Biochemist: The surface our antibody Fv covers runs along the N-terminal stretch, a strand, a loop and a neighbouring helix of a TusA family sulfurtransferase from a Thorarchaeota archaeon.

The target is: MTEEQPVESLDCVGLYCPQPLFQTKQAIESIGPGEILEVLADDPAAEEDIKRFVRRVGHTFISATRLSDGTMRILIKRKEN

The starting design is: VH: EVQLQQSGPELVKPGASVKMSCKASGYNFAIFNLHWVKQKPGQGLEWIGYIQLFIDKEKYNEKFKGKATLTSDKSSSTAYMELSSLTSEDSAVYYCARSIILKYWGQGTLVTVSA VL: DIVMTQSPATLSVTPGDRVSLSCRASQSVDNNLHWYRQKSHESPRLLIKYASTLESGIPSRFSGSGSGSDFTLSINSVEPEDVGVYYCQNTESLPLTFGSGTKLEIK

Predicted starting complex, target first:
């Protein structure tokens, strides 16, 4: 299993600050330790908000990639606790 | 634990409408998409559509536009699907399932359309 | 729409056999291909996600391979409980589409 394969996907397209962050906080708890959550967002603040959150809590920020439709695909890994 | 509890079987007449429910528990209902899937007796699976619950954003398979209507009630953590103008082709089990990777499924609602 | 074609339609086997089920997409789905097993009178159960990642709680005799448009689900040693219909599913693009299924039977 590669660490880039998410087990859950959170659709935040069309949502604005602070909703992408708030929903990410809830969704990351719905997956197991070491598993990956995908977050799709088009709010420009979402990537930095989520990056700051995962670093503060101890999760891992894996990547943020802009898709062809302009959506940002963010991958984060739940800490092992 | 995540659970999707669907409403019970429906016996309905051609031309009528039916509305079924999918009640979610064990997670925050509003943040994950809910999908609906049709399975005719002894046949395969067809994706009907999904609803993104926070802003009530829906997407339908073109085959089901005008047939299916997806709604929700966040206060009761319940999603609904209404099927209109029923025919025998609508006799099927209908499932709700959570997220793009359909890991969590409801138990299904049997709809029988009989004259 | 991406058409998912599964073969064979029915596979009759003896417990202990190694089997392979095929799923072909009409266009590339990258690794956005998932496998389900549906036992009689039950809802589908996710087995393999993203072509090759085994879902938690699924026996290790199941494995998946492939990418792009050609995918295989393998069962290393079939057990009687593996009877059911196996579906592949595209999540690369909407509409989400399933294959027609492969029915696995015990002789």
């Amino acid at each position: 299993m590669t660490e880039e394969q998410p087990v859950e996907s959170l659709d935040c397209v069309g949502l604005y600050c602070p909703q992408p962050l708030f929903q990410t906080k809830q969704a990351i708890e719905s997956i197991g330790p070491g598993e990956i959550l995908e977050v799709l967002a088009d709010d420009p603040a979402a990537e930095e908000d989520i990056k700051r959150f995962v670093r503060r809590v101890g999760h891992t920020f894996i990547s943020a990639t802009r898709l062809s439709d302009g959506t940002m695909r963010i991958l984060i890994k739940r800490k092992e606790n | 634990e995540v659970q999707l509890q669907q409403s019970g079987p429906e016996l309905v007449k051609p031309g009528a409408s039916v509305k079924m429910s999918c009640k979610a528990s064990g997670y925050n209902f509003a943040i994950f998409n809910l999908h609906w899937v049709k399975q005719k007796p002894g046949q395969g699976l067809e994706w009907i559509g999904y609803i993104q619950l926070f802003i009530d954003k829906e997407k339908y398979n073109e085959k089901f536009k005008g047939k299916a209507t997806l709604t929700s009630d966040k206060s009761s953590s319940t999603a609904y699907m209404e099927l209109s103008s029923l025919t025998s082709e609508d006799s099927a089990v209908y499932y709700c399932a959570r997220s793009i990777i359909l890991k969590y499924w409801g138990q299904g609602t049997l709809v029988t359309v009989s004259a | 729409d991406i058409v998912m074609t599964q073969s064979p339609a029915t596979l009759s086997v003896t417990p202990g056999d190694r089997v392979s089920l095929s799923c072909r997409a009409s266009q590339s789905v990258d690794n956005n291909l998932h496998w389900y097993r549906q036992k009689s009178h039950e809802s589908p159960r996710l087995l393999i996600k993203y072509a090759s990642t085994l879902e938690s709680g699924i026996p290790s005799r199941f494995s998946g391979s492939g990418s792009g448009s050609d995918f295989t689900l393998s069962i290393n040693s079939v057990e009687p409980e593996d009877v059911g219909v196996y579906y592949c599913q595209n999540t690369e693009s909407l509409p989400l589409t399933f294959g027609s299924g492969t029915k696995l039977e015990i002789k």

Structural biologist: H: and L: mark the binder's heavy and light chains, each numbered sequentially, and target residues have no prefix. Every structure and effect here comes from computational prediction, not measurement.

Biochemist: H:I31, in CDR-H1, rests against L10 and the helix residues Q23, Q26 and A27. Does H:I31V leave affinity intact?

Structural biologist: No, predicted affinity drops. The variant has no reliable pose, so I can only suspect that valine underfills this spot.

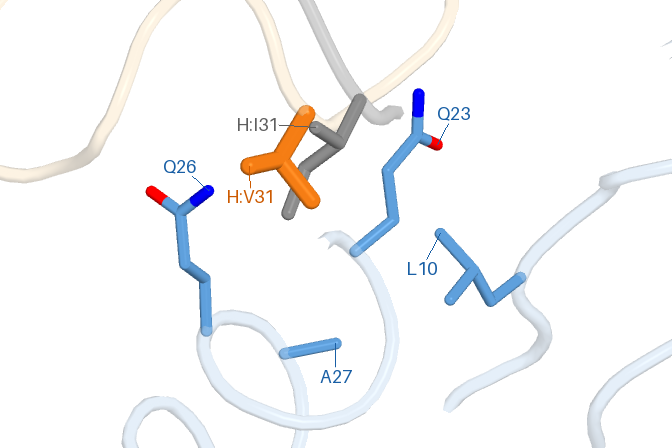
H:I31V beside L10, Q23, Q26 and A27, with the old side chain gray, the new one orange and target residues blue. Each close-up shows one of several predicted models, with close polar atoms joined by dashes; the text follows the consensus of the predictions, so the two can differ.

Biochemist: H:F32 lies on E8, A27 and S30, and H:F54, in CDR-H2, on L15 and Q19. Is H:F32N+H:F54S a stronger binder than the working design?

Structural biologist: No, it is predicted to be weaker, and its placement is uncertain. Small polar groups probably cover less surface, though I can't apportion the loss.

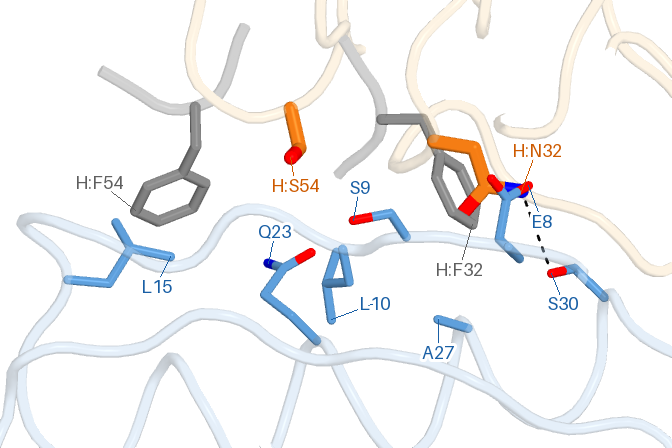
H:F32N+H:F54S near E8, L15, A27 and S30.

Biochemist: L:Y50, in CDR-L2, packs against Q5 and P6. Characterise the effect of L:Y50N.

Structural biologist: Unfavourable: modelled binding suffers. No dependable pose emerges, but aromatic rings stack well on proline, and asparagine presumably cannot substitute.

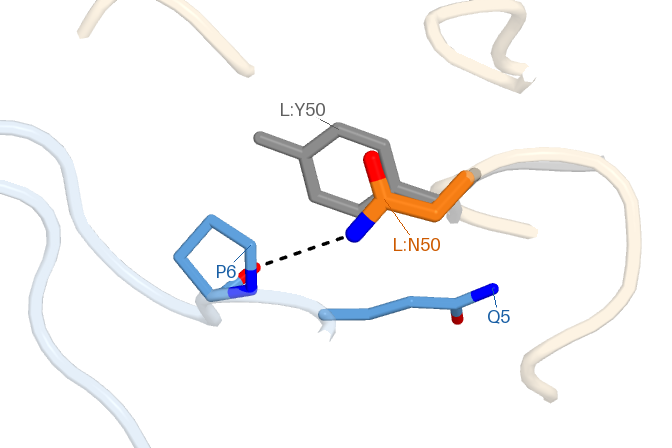
L:Y50N beside Q5 and P6.

Biochemist: H:N28 hydrogen-bonds to Q26, and H:F54 covers L15 and Q19. Suppose we introduce H:N28T+H:F54S?

Structural biologist: Probably little change in binding. Threonine only grazes Q26, while serine still reaches L15. The H:K57 salt bridge to D11 and H:I101 packing on V7 go, but new hydrogen bonds, from H:N33 and H:Q52 to D11 and from H:Q52 to the V13 backbone, may compensate. This tolerance casts suspicion on H:F32N in the earlier pair.

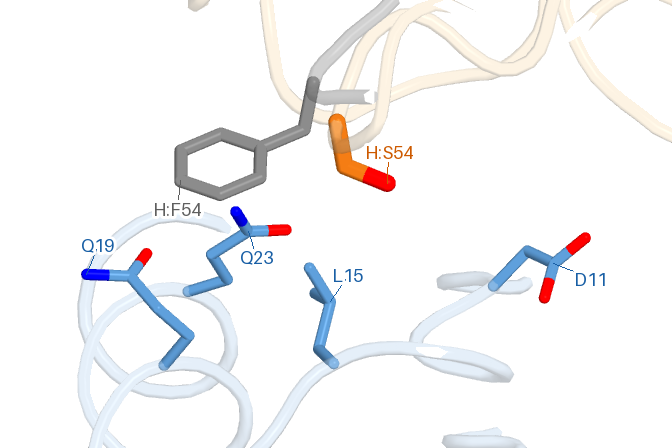
H:F54S with D11, L15, Q19 and Q23.

Biochemist: H:Y50 brushes D11, H:R98 forms a salt bridge with E8, and L:Y50 covers Q5 and P6. Does affinity survive H:Y50W+H:R98Y+L:Y50H?

Structural biologist: No, computed affinity falls, with no trustworthy pose. Removing the charge opposite E8 is one plausible cause among the three mutations.

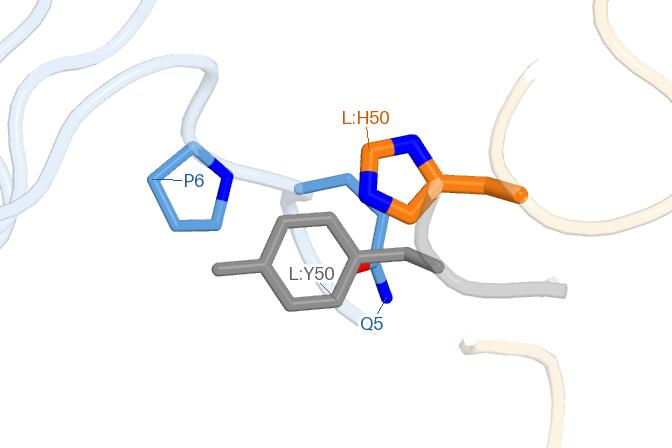
L:Y50H beside Q5 and P6.

Biochemist: Take H:I31, between L10 and the helix, and L:Y50, on Q5 and P6. Does H:I31H+L:Y50W bind more strongly?

Structural biologist: No, more weakly by prediction. The geometry is unresolved; polar histidine may suit L10 and A27 poorly, or tryptophan may be too bulky.

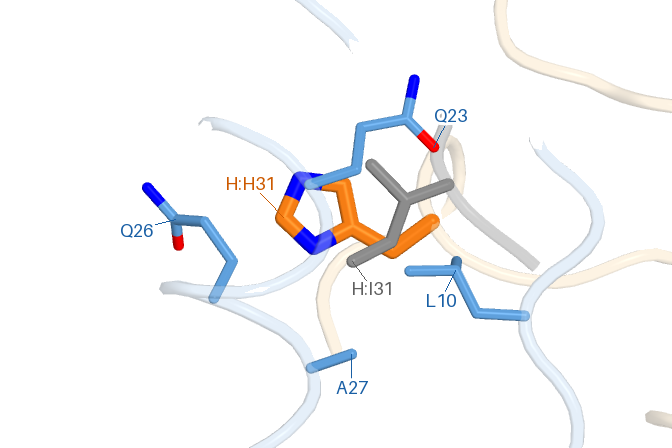
H:I31H with L10, Q23, Q26 and A27.

Biochemist: H:F54 contacts L15 and Q19, H:I100 in CDR-H3 contacts S9, and L:Y50 contacts Q5 and P6. How would you characterise H:F54V+H:I100W+L:Y50F?

Structural biologist: As unfavourable for predicted binding. Without a credible pose, I can't separate crowding at S9 from the loss of the H:F54 ring or the tyrosine hydroxyl.

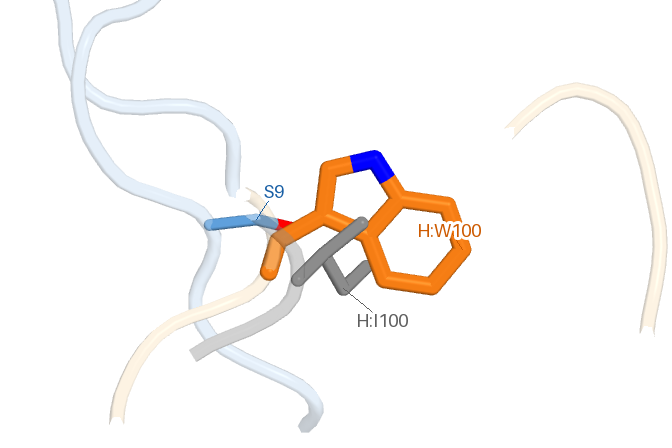
H:I100W near S9, with the variant laid onto the earlier design's pose.

Biochemist: H:F32 sits on E8, A27 and S30, H:Y50 skims D11, and L:Y50 meets Q5 and P6. What would H:F32I+H:Y50V+L:Y50W do?

Structural biologist: Binding would probably weaken. The pose is again uncertain, though both variants carrying L:Y50W lose ground, hinting that a larger ring doesn't help. The starting sequence remains the working design.

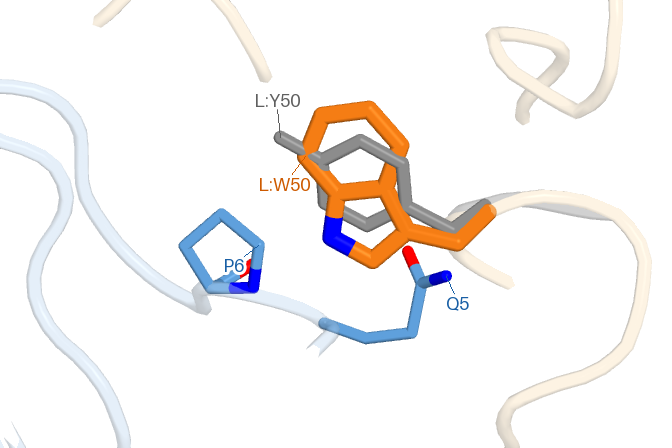
L:Y50W near Q5 and P6, with the variant laid onto the earlier design's pose.

Biochemist: In CDR-H2, H:Q52 packs on D11 and hydrogen-bonds to its backbone, while H:I55 touches L15. Is affinity intact with H:Q52N+H:I55K?

Structural biologist: Predicted affinity actually increases greatly, making this the working design. Asparagine hardly reaches D11, but lysine lies along D11 and L15, takes over the D11 salt bridge from H:K57 and hydrogen-bonds to the V13 backbone. Elsewhere, H:F32 gains L10, L:T53 bonds to Q5, and H:I101 leaves V7. Lysine's greasy stem and charged tip seem well matched to this loop, although the shorter asparagine may contribute by making room.

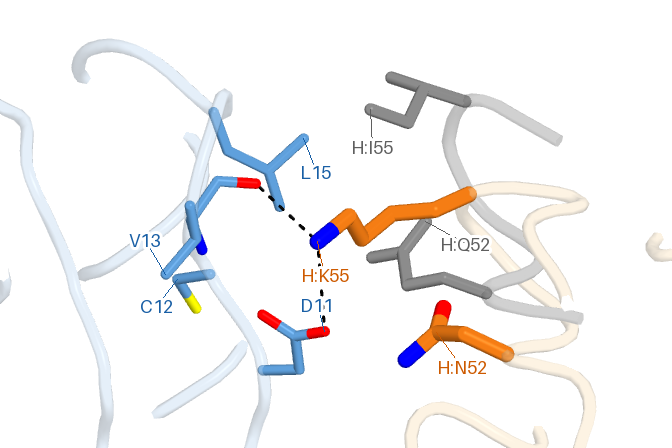
H:Q52N+H:I55K beside D11, C12, V13 and L15.

Biochemist: H:F29, in CDR-H1, has no consistent target contact. Is H:F29V stronger than the new working design?

Structural biologist: Yes, it is predicted to be stronger, and it carries forward. Valine makes no steady contact either, and packing of H:F54 on Q23 and H:K55 on D11 is lost. The contacts don't explain the gain; perhaps the loop settles differently.

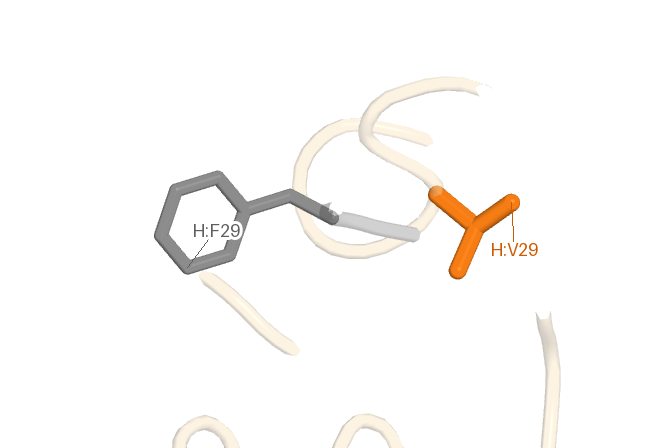
H:F29V, with the old binder laid onto the new pose and no target residue close enough to draw.

Biochemist: H:F32 now packs against E8, L10, A27 and S30, while H:S99 grazes V7 and E8. Characterise H:F32Y+H:S99Y.

Structural biologist: Very unfavourable: modelled binding suffers badly. H:Y32 keeps most of that packing and hydrogen-bonds to S30, while H:Y99 finds no stable contact. Burying a hydroxyl may be costly, or the bulk at H:99 may distort CDR-H3.

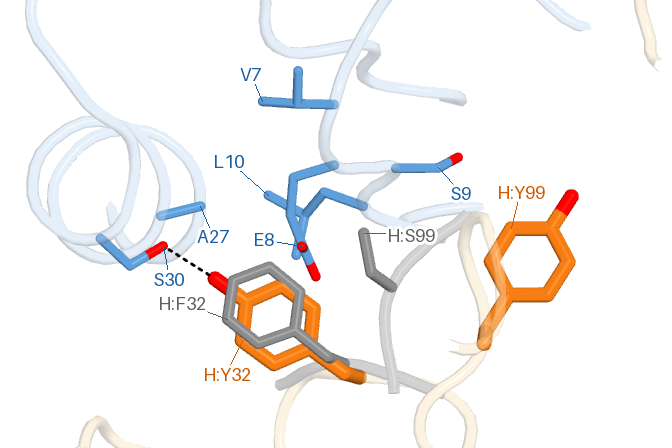
H:F32Y+H:S99Y with V7, E8, L10, A27 and S30.

Biochemist: H:I31 still touches L10, Q23, Q26 and A27. Suppose H:I31V goes into this background?

Structural biologist: Binding would probably weaken. Valine loses Q23, H:F32 loses L10 and H:K55 loses L15. H:F54 regains Q23, H:K55 packs on D11 again and H:K103 pairs with E35, but apparently these don't offset the looser hydrophobic fit.

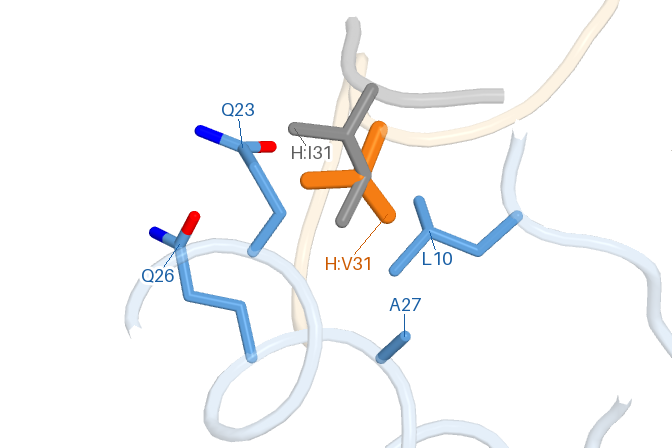
H:I31V with L10, Q23, Q26 and A27.

Biochemist: H:I31 has those same partners, H:K55 engages D11, V13 and L15, and H:I100 packs on E8 and S9. Does H:I31M+H:K55R+H:I100Q preserve affinity?

Structural biologist: No, predicted affinity drops sharply. Methionine and arginine keep their predecessors' partners, but glutamine only brushes S9 and E38, and H:F54 comes off L15 and Q19. Weaker packing along the strand is my main suspect, though no mutation is isolated.

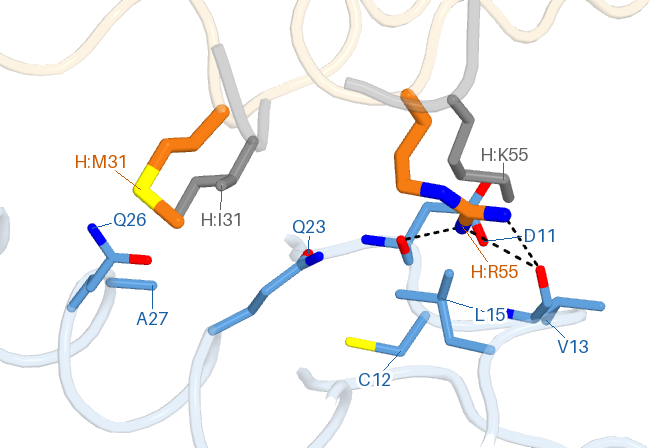
H:I31M+H:K55R with D11, V13, L15, Q23, Q26 and A27.

Biochemist: In CDR-H3, H:S99 skims V7 and E8, H:I100 rests on E8 and S9, and H:I101 has no lasting contact. Is H:S99G+H:I100L+H:I101L a stronger binder?

Structural biologist: Yes, stronger in the prediction, so it becomes the working design. Glycine just grazes E8, but H:L100 spreads across P6 through S9, its backbone hydrogen-bonding to E8, and H:L101 packs on V7. Glycine's flexibility and leucine's shape may together let the loop lie closer.

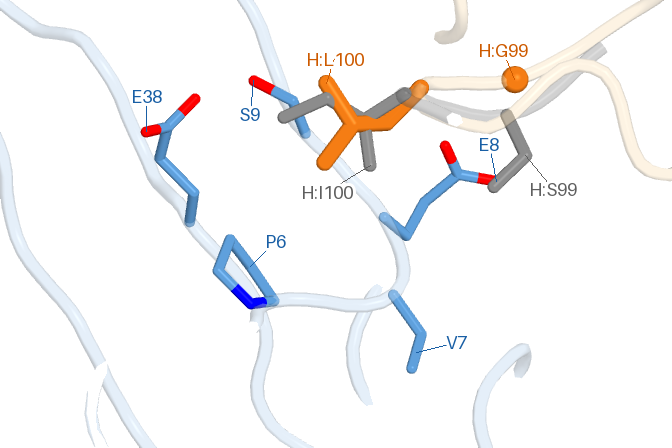
H:S99G+H:I100L with P6, V7, E8 and S9.

Biochemist: H:I31 spans L10, Q23, Q26 and A27, and H:F54 covers L15 and Q19. What is the effect of H:I31V+H:F54L?

Structural biologist: Neutral: computed binding is about the same. Valine holds only L10 and A27, and leucine moves to Q23. H:F32 gains S9, while H:Y27 loses S30 and H:K55 loses L15. Leucine may fill space that valine vacates, or this background may be more forgiving.

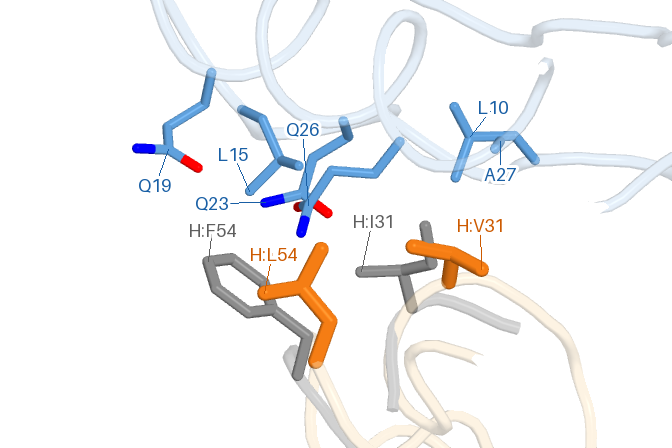
H:I31V+H:F54L with L10, L15, Q19, Q23, Q26 and A27.

Biochemist: H:F54 remains on L15 and Q19, and L:T91, in CDR-L3, has no regular contact. What would happen with H:F54L+L:T91G?

Structural biologist: Binding would probably change little. Glycine stays clear of the target. Leucine again takes Q23, which H:I31 now loses; H:F32 gains S9 and H:K55 loses L15. The packing seems merely redistributed, so the working design stays.

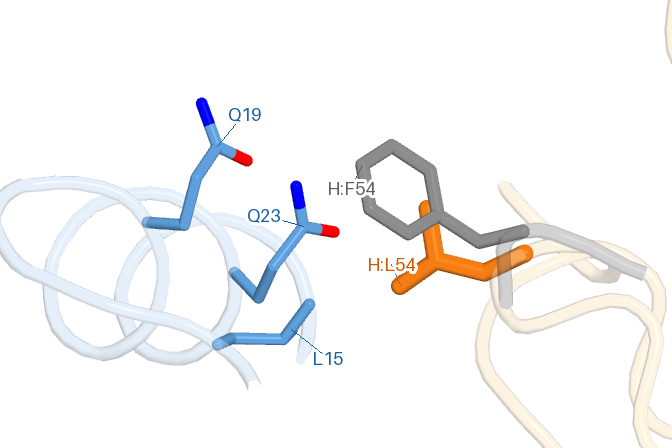
H:F54L with L15, Q19 and Q23.

Biochemist: Which design is best overall?

Structural biologist: The one carrying H:F29V+H:Q52N+H:I55K+H:S99G+H:I100L+H:I101L. It is predicted to bind far better than the start, with a confidently modelled interface.

Its sequence is: VH: EVQLQQSGPELVKPGASVKMSCKASGYNVAIFNLHWVKQKPGQGLEWIGYINLFKDKEKYNEKFKGKATLTSDKSSSTAYMELSSLTSEDSAVYYCARGLLLKYWGQGTLVTVSA VL: DIVMTQSPATLSVTPGDRVSLSCRASQSVDNNLHWYRQKSHESPRLLIKYASTLESGIPSRFSGSGSGSDFTLSINSVEPEDVGVYYCQNTESLPLTFGSGTKLEIK

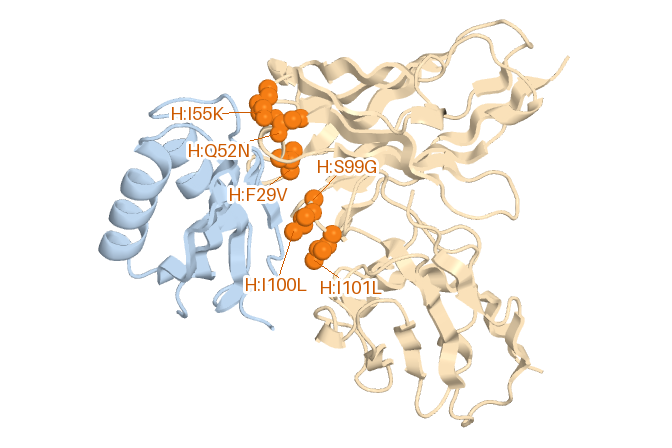
The whole final complex, with the target pale blue, the binder pale orange and side chains that differ from the start as orange spheres.

Biochemist: What does this target want from a binder?

Structural biologist: The predictions favour hydrophobic packing between strand and helix, from isoleucine at H:31 and phenylalanine at H:32, with H:Y27 and H:N28 hydrogen-bonding to Q26. The acidic residues are met by positive charges: H:R98 for E8, and H:K55 for D11, alongside the short H:N52. Along P6 through S9 they favour glycine followed by two leucines at H:99 to H:101, while L:Y50 covers Q5 and P6 and L:T53 bonds to Q5. Valine is preferred to phenylalanine at H:29, for unclear reasons, and H:54 looks tolerant.

They argue against valine alone at H:31 and asparagine at L:Y50. With less certainty, since these changes come only in combinations, avoid replacing H:F32 or H:R98, other rings at L:50, bulk at H:99, and glutamine or tryptophan at H:100.